Researcher: The target is the archaeal UPF0147 protein DRN93_00725, with this sequence: MNEERIKEAIAVLQMVANDNTTPRNIRKAARQAIDELQTDKTPGVRAAAAVHILDEISQDPNLPIYARLKIWNAVSILESVRD

The starting design is a 67-residue minibinder: SKNLTPAEYKEALYRLSIKIQRQKFKKLKAPMLAAGKTEEEFEQAAAEGYPQFEREGIEAAAAILDQ

Modelled complex:
Amino acid sequence: MNEERIKEAIAVLQMVANDNTTPRNIRKAARQAIDELQTDKTPGVRAAAAVHILDEISQDPNLPIYARLKIWNAVSILESVRD
Amino acid sequence: SKNLTPAEYKEALYRLSIKIQRQKFKKLKAPMLAAGKTEEEFEQAAAEGYPQFEREGIEAAAAILDQ
Repeated sequence: MNEERIKEAIAVLQMVANDNTTPRNIRKAARQAIDELQTDKTPGVRAAAAVHILDEISQDPNLPIYARLKIWNAVSILESVRD
Repeated sequence: SKNLTPAEYKEALYRLSIKIQRQKFKKLKAPMLAAGKTEEEFEQAAAEGYPQFEREGIEAAAAILDQ
């Protein structure tokens, strides 16, 4: 259940990271969040670290609407991950 | 705080408005998926409704901060 939710969040974030129309800093943040989700820590620690990155970038006024919506969806999935 | 500089108020307004807009996004999703809409259809509807989310979020954030 936790790993399935993390896998779903990764899939959403990969769409942002791989979209060359998305600003470079946004793509980098999405990649960094994916990297945190793929560490050896507990699921809750991994999700919290990723959410922190995503919350910070969600405040960027240059974040395109489509990327913002995908980031919000990923955060919502990750908020359900508990140790 | 009522003692915010104009720049601090603008930043607080923006940050609070983003949080409120996100709640509107979340409230749109569940009934659309229950009605059989795909994730893509939901994202398109959210994108089309985003200017209203933004306007309403700013208005609600201002009401909170101006208390």

How does it sit on the target?

Modeller: Two binder helices lie against a mostly helical surface. From helix 1, Q21, R22 and F25 gather around target W72, while Y14 and R15 meet target Q59. R22 and K26 form salt bridges with target E79, and K29 hydrogen-bonds to target N73. From helix 2, E43 pairs with target K70, A46 touches target L69, and Y50 rests on target I65, R68 and W72.

Every structure and effect on binding here comes from computation, not from experiment. Each variant is compared with the template, the best design so far.

Researcher: Binder Y14 lies against target Q59 and hydrogen-bonds to its backbone. What does Y14→R do?

Modeller: The swap is predicted to be tolerated, with no real gain, so the template stays. Arginine keeps the backbone bond but loses the packing, which suggests that the ring contributes little. Elsewhere, binder E39 gains a hydrogen bond to target N73.

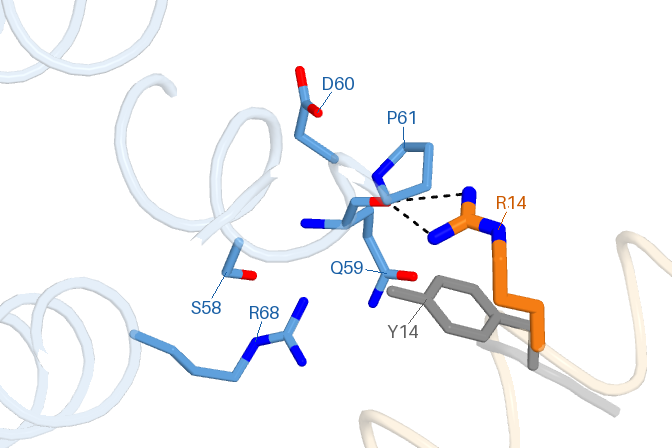
Y14→R near target Q59 and P61, with the old side chain gray, the new one orange and target residues blue. The close-ups each come from a single predicted structure, whose polar contacts are dashed; the description keeps to bonds found in a majority of the models.

Researcher: I18, on binder helix 1, only grazes target S58, R68 and W72. What about I18→M?

Modeller: Predicted affinity is about the same, and isoleucine stays. The flexible methionine settles against target R68 and W72, but that closer contact brings no evident benefit.

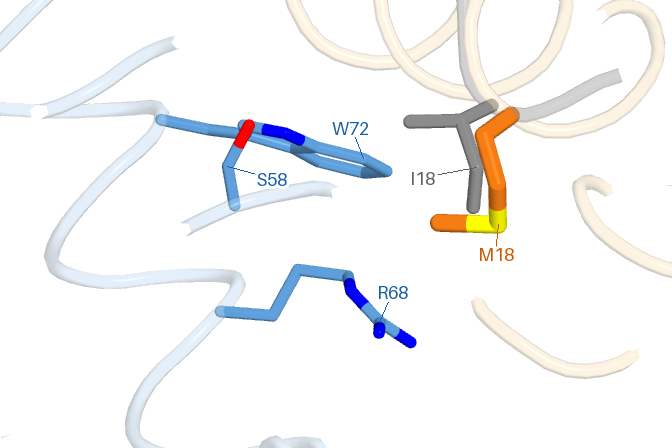
I18→M beside target S58, R68 and W72.

Researcher: Besides pairing with target E79, binder R22 touches target W72 and V75 and hydrogen-bonds to S76. How does R22→T fare?

Modeller: It is predicted to diminish binding and is dropped. Threonine touches and hydrogen-bonds to target W72, but seems too short to reach the other partners. Binder Y14 also loses its backbone bond to target Q59, while binder E39 gains a bond to target N73.

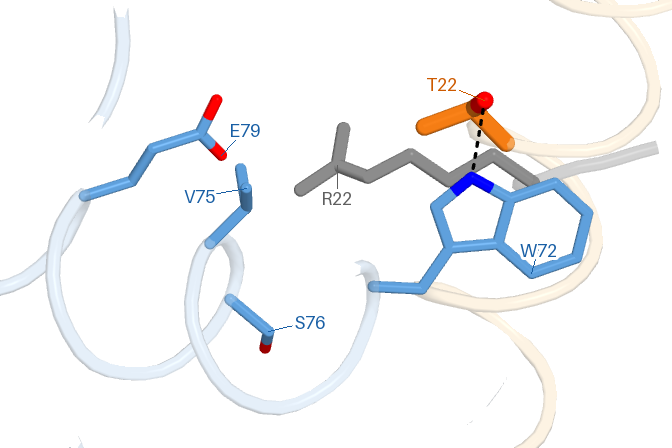
R22→T with target W72, V75, S76 and E79.

Researcher: Binder R15 leans on target Q59. What happens with R15→L?

Modeller: The predicted effect is neutral, leaving the template unchanged. Leucine leans on the same residue, so the charge appears dispensable. Binder Y50 loses its hydrogen bond to target R68, and binder E39 gains one to target N73.

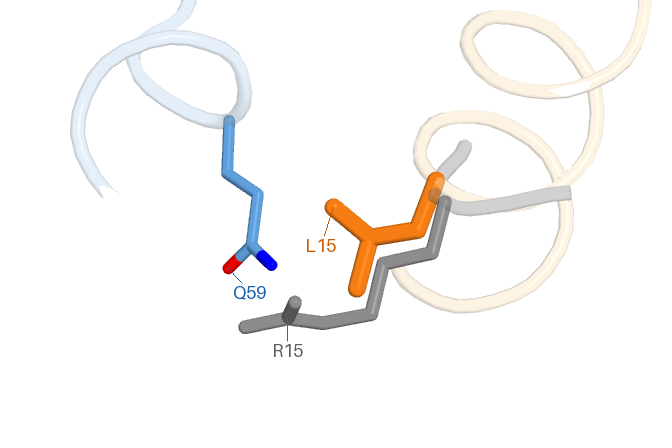
R15→L next to target Q59.

Researcher: And Y14→Q, replacing the tyrosine that packs and hydrogen-bonds at target Q59?

Modeller: Predicted binding hardly moves, and the swap is not kept. Glutamine only brushes target Q59 and P61, so even the backbone bond seems to matter little.

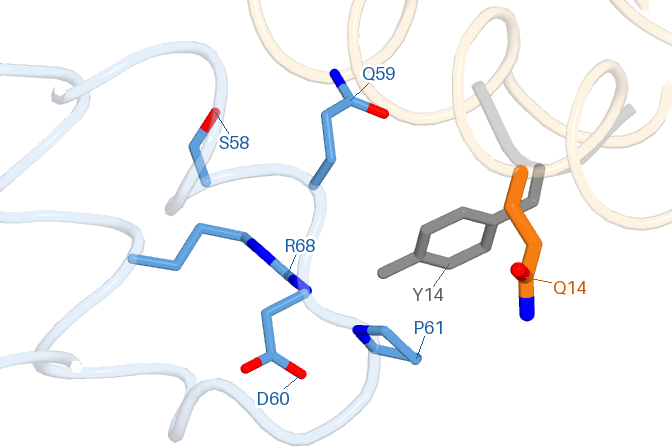
Y14→Q near target Q59, D60 and P61.

Researcher: What does I18→W do to that light contact with target S58, R68 and W72?

Modeller: It is predicted to destabilize the complex, so I18 remains. No reliable placement emerges, leaving no contacts to interpret. Since methionine is accommodated, the rigid indole ring may simply be too bulky.

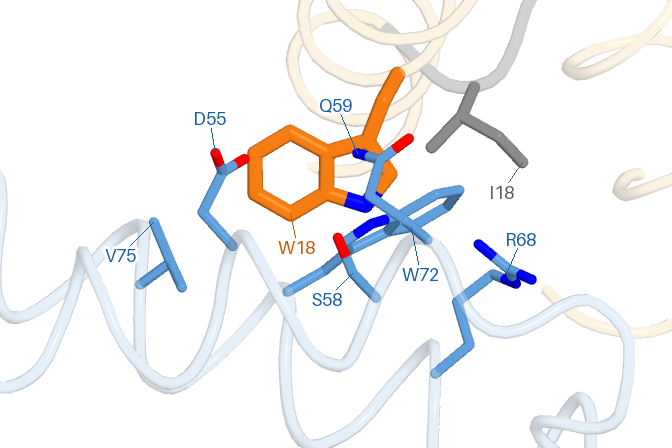
I18→W among target S58, R68 and W72.

Researcher: F42, on binder helix 2, makes no consistent contact with the target. What comes of F42→L?

Modeller: It is predicted to boost binding, and this variant becomes the template. Leucine merely skims target N73, but binder K29 gains a hydrogen bond to target S76. The benefit may be indirect, with a smaller side chain letting its neighbours settle better.

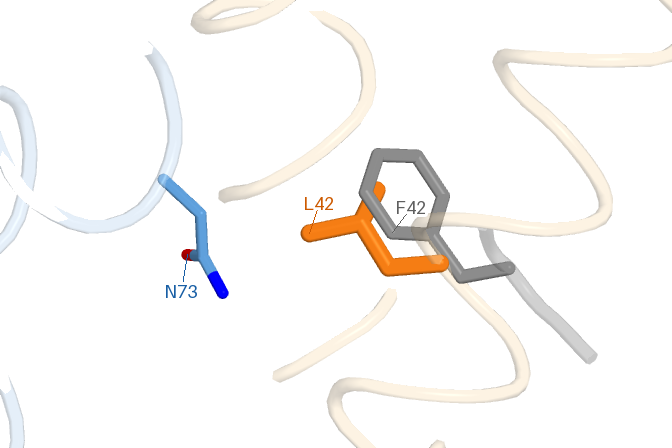
F42→L beside target N73.

Researcher: In this template, binder R22 rests on target W72 and pairs with target E79. What about R22→I?

Modeller: Predicted affinity decreases, and the swap is discarded. Isoleucine keeps the W72 contact without the salt bridge, and binder F25 comes away from target L69. Like threonine, isoleucine branches right next to the backbone, a shape that may sit poorly in this helix.

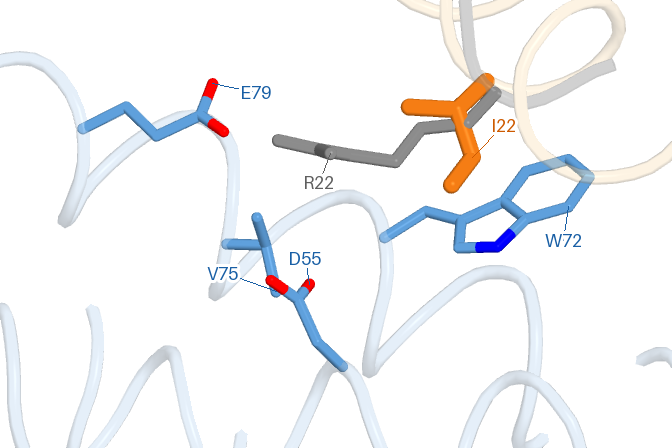
R22→I with target W72, V75 and E79.

Researcher: And R22→L, starting from the same contacts with target W72 and E79?

Modeller: This is predicted to stabilize the complex greatly, and it joins L42 in the template. Leucine lies against target W72, and binder I18 now meets target S58. The salt bridge goes, as do binder F25's contact with target L69 and binder Y50's bond to target R68.

Isoleucine touches W72 too, so that contact alone cannot explain the difference. Leucine branches farther out and generally favors helices, which probably lets it cover the indole with less strain.

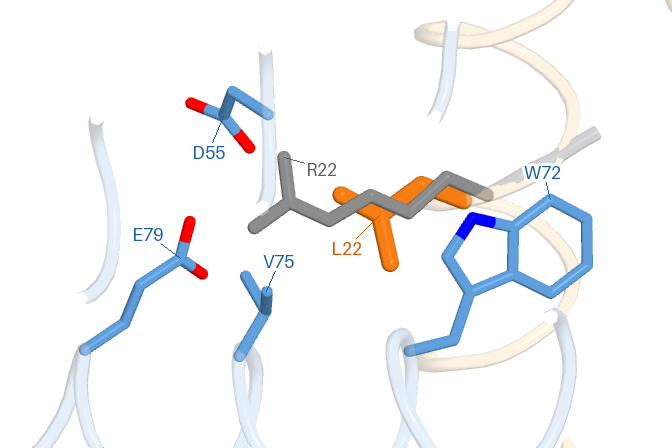
R22→L with target W72, V75 and E79.

Researcher: Binder Y14 now rests against target Q59 and P61. How does Y14→R behave in this setting?

Modeller: There is no appreciable change in predicted affinity, so tyrosine stays. Arginine trades the packing for a hydrogen bond to the backbone of target Q59, apparently an even exchange. Binder K29 adds a bond to the backbone of target N73.

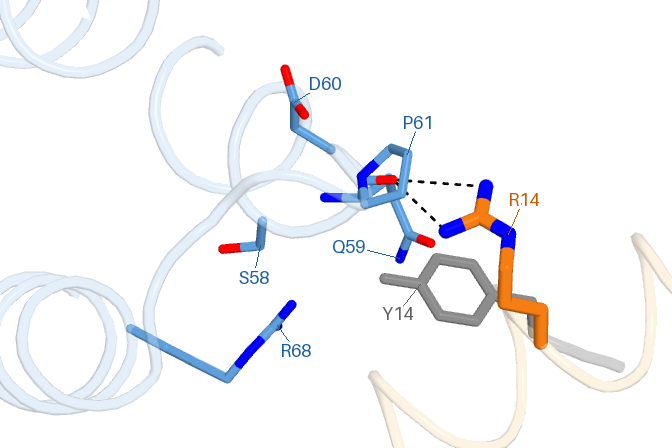
Y14→R beside target Q59, P61 and R68.

Researcher: What if Y14→K replaces that ring against target Q59 and P61?

Modeller: Lysine is predicted to be tolerated, without displacing the template. It also bonds to the backbone of target Q59. With such different side chains faring alike, this position probably bears little load.

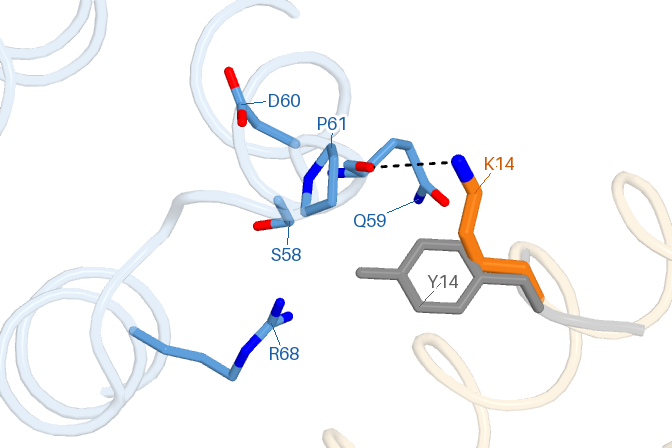
Y14→K beside target Q59, P61 and R68.

Researcher: E43, on binder helix 2, forms a salt bridge with target K70. What does E43→M do?

Modeller: The swap is predicted to be advantageous and is carried forward. Methionine spreads across target L69, K70 and N73, although binder I18 loses its packing with target S58. Lysine has a long hydrocarbon stem, and covering that and the adjacent leucine may be worth more than pairing the charges.

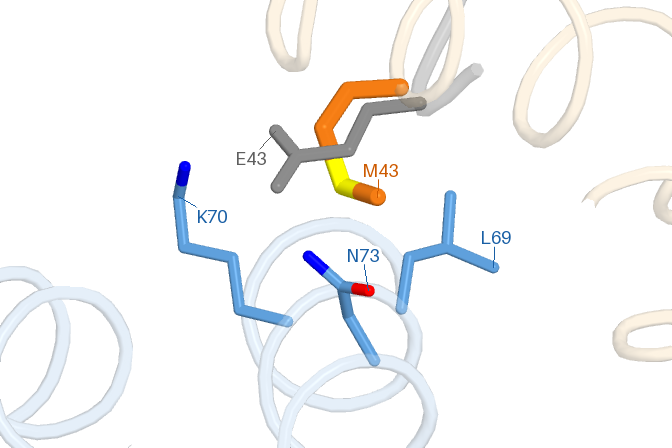
E43→M against target L69, K70 and N73.

Researcher: With binder M43 touching target L69, K70 and N73, what follows from M43→L?

Modeller: The predicted effect is strongly negative, so methionine is retained. The variant cannot be placed with confidence, which makes any explanation tentative. Hydrophobicity alone seems insufficient: the site may need the reach and flexibility that methionine and glutamate share.

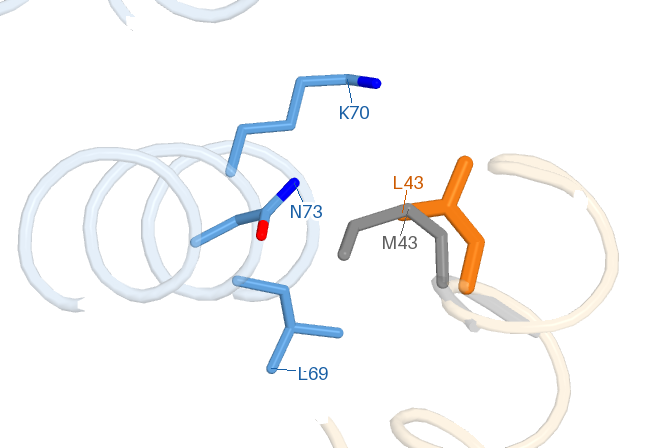
M43→L laid onto the template's pose, near target L69, K70 and N73.

Researcher: Binder F25 sits against target W72 and N73. How about F25→Q?

Modeller: It is predicted to be severely damaging and is not adopted. There is no dependable pose to inspect. A flexible polar amide is presumably a poor substitute for a broad nonpolar ring beside the target's tryptophan.

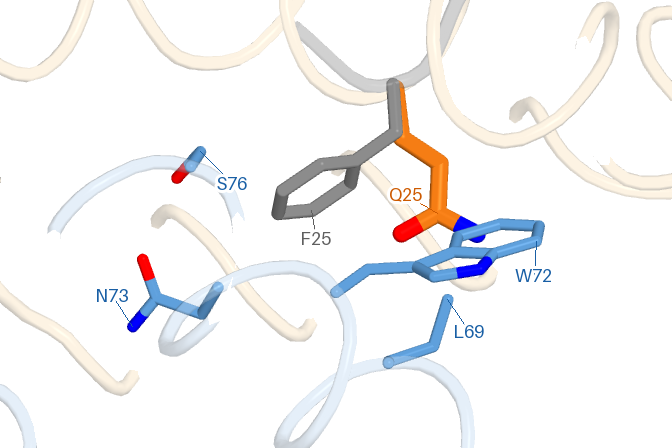
F25→Q laid onto the template's pose, near target L69, W72 and N73.

Researcher: Binder K29 hydrogen-bonds to target N73 and S76. What is the effect of K29→G?

Modeller: Predicted affinity decreases sharply, and lysine stays. Glycine makes no lasting target contact. New contacts from binder Y14, F25 and E39 to target P61, L69 and K70, respectively, do not compensate. The lost hydrogen bonds are a likely cause, though glycine may also loosen the helix, and this variant cannot separate the two.

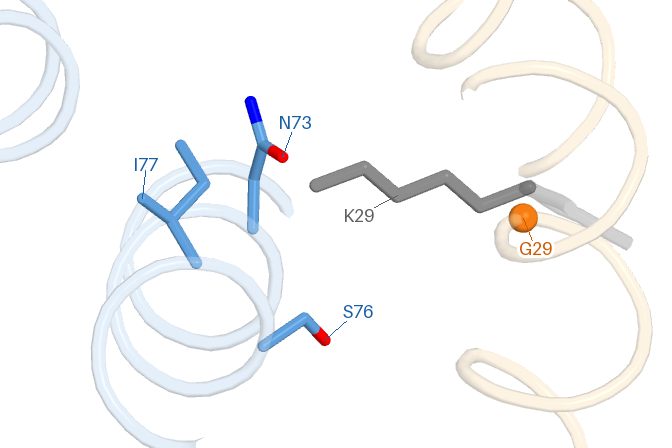
K29→G with target N73, S76 and I77.

Researcher: Returning to the binder ring against target W72 and N73, what does F25→Y give?

Modeller: Tyrosine is predicted to diminish binding, so the template keeps phenylalanine. Both contacts survive, a hydrogen bond to target N73 appears, and binder I18 meets target S58, so the contacts do not explain the loss. Perhaps taking the hydroxyl out of water costs more than the bond repays.

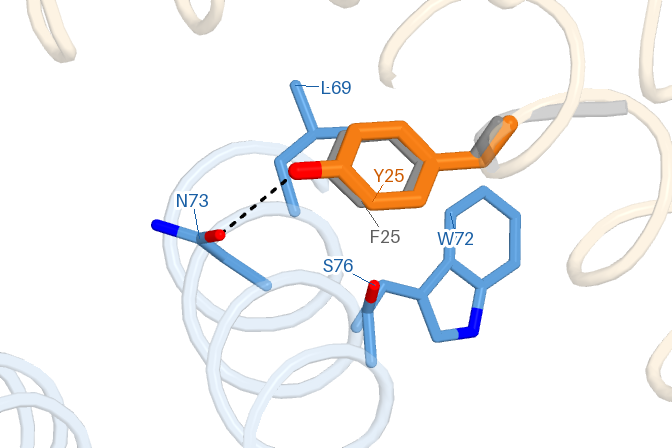
F25→Y among target L69, W72, N73 and S76.

Researcher: F53, on binder helix 2, has only a glancing contact with target W72. What about F53→R?

Modeller: The predicted effect is negligible, and the template holds. Arginine finds no steady partner on the target, suggesting a peripheral position. Binder Y14 gains packing with target P61 and a backbone bond to target Q59, and binder Y50 bonds to target R68, all without net benefit.

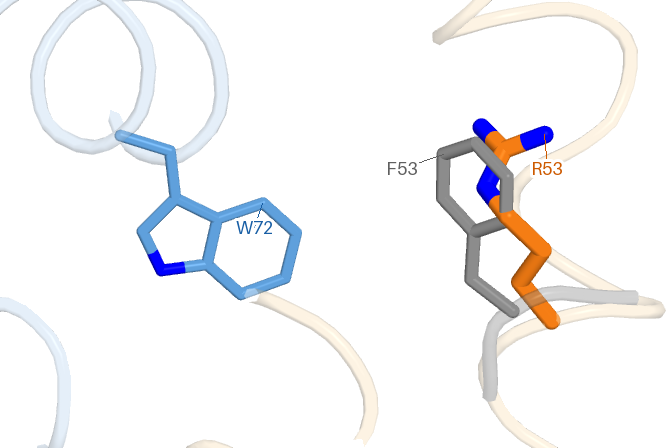
F53→R near target W72.

Researcher: How does R15→K fare, where the binder's arginine touches target Q59?

Modeller: Predicted binding stays level, and arginine is kept. Lysine makes the same contact, as leucine does, so a stretch of hydrocarbon may be all that this contact uses.

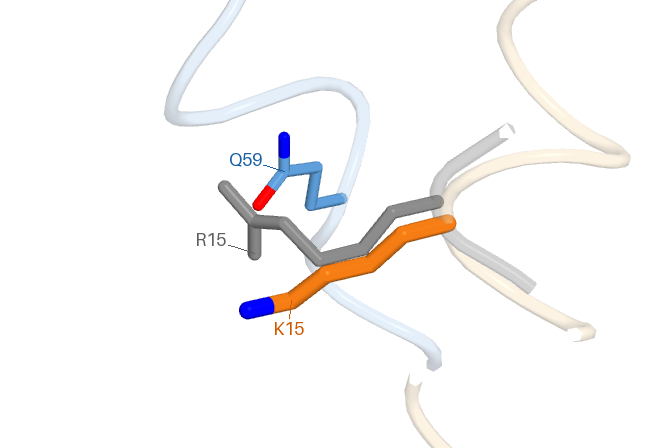
R15→K next to target Q59.

Researcher: Binder L22 lies against target W72. What happens with L22→M?

Modeller: Methionine is predicted to be tolerated, with no advantage, so leucine remains. It touches target W72 and V75, and binder Y14 picks up target P61. This fits the idea that the site prefers a nonpolar side chain with no branch next to the backbone.

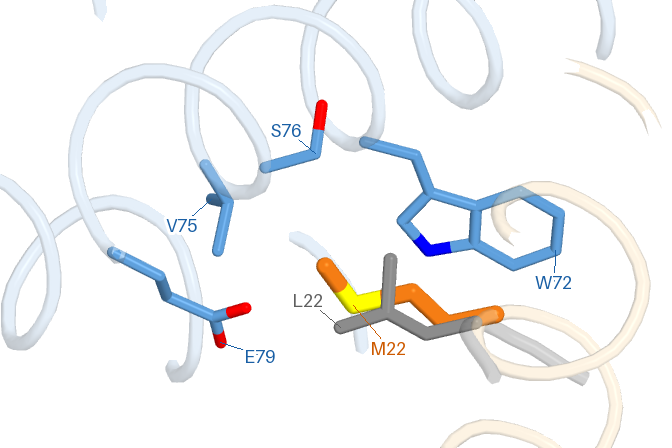
L22→M with target W72, V75, S76 and E79.

Researcher: Which design ranks best overall?

Modeller: The one carrying R22→L/F42→L/E43→M. Its predicted affinity is far higher than the starting design's, and its interface is modelled with confidence. Its sequence is: SKNLTPAEYKEALYRLSIKIQLQKFKKLKAPMLAAGKTEEELMQAAAEGYPQFEREGIEAAAAILDQ

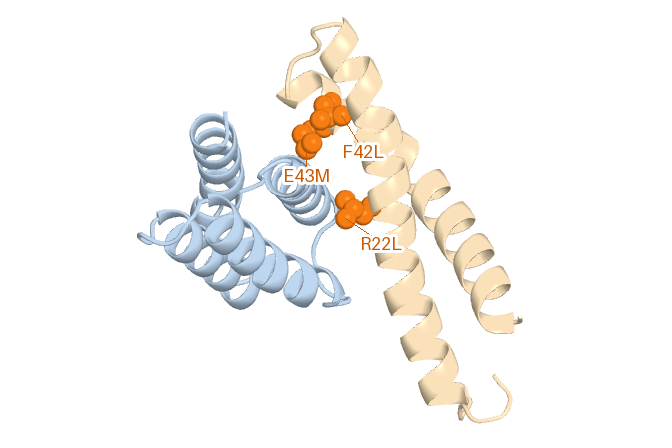
The whole final complex, with the target pale blue, the binder pale orange and the R22→L/F42→L/E43→M side chains as orange spheres.

Researcher: So what does this target want from a binder?

Modeller: The predictions favor well-shaped nonpolar cover for the target helix bearing L69, W72 and N73. On the binder, that means leucine or methionine at 22, phenylalanine at 25 and methionine at 43, with leucine preferred to phenylalanine at 42. They also favor lysine at 29, hydrogen-bonding to target N73 and S76. Binder Q21, K26, A46 and Y50 make further contacts, including K26's salt bridge to target E79, but no variant tests their importance.

Binder positions 14, 15 and 53 accept the swaps tried with little predicted change. The choices to avoid are threonine or isoleucine at 22, glutamine or tyrosine at 25, glycine at 29, leucine at 43 and tryptophan at 18. On this surface, predicted binding seems to depend more on how a side chain fits than on whether it adds a hydrogen bond or salt bridge.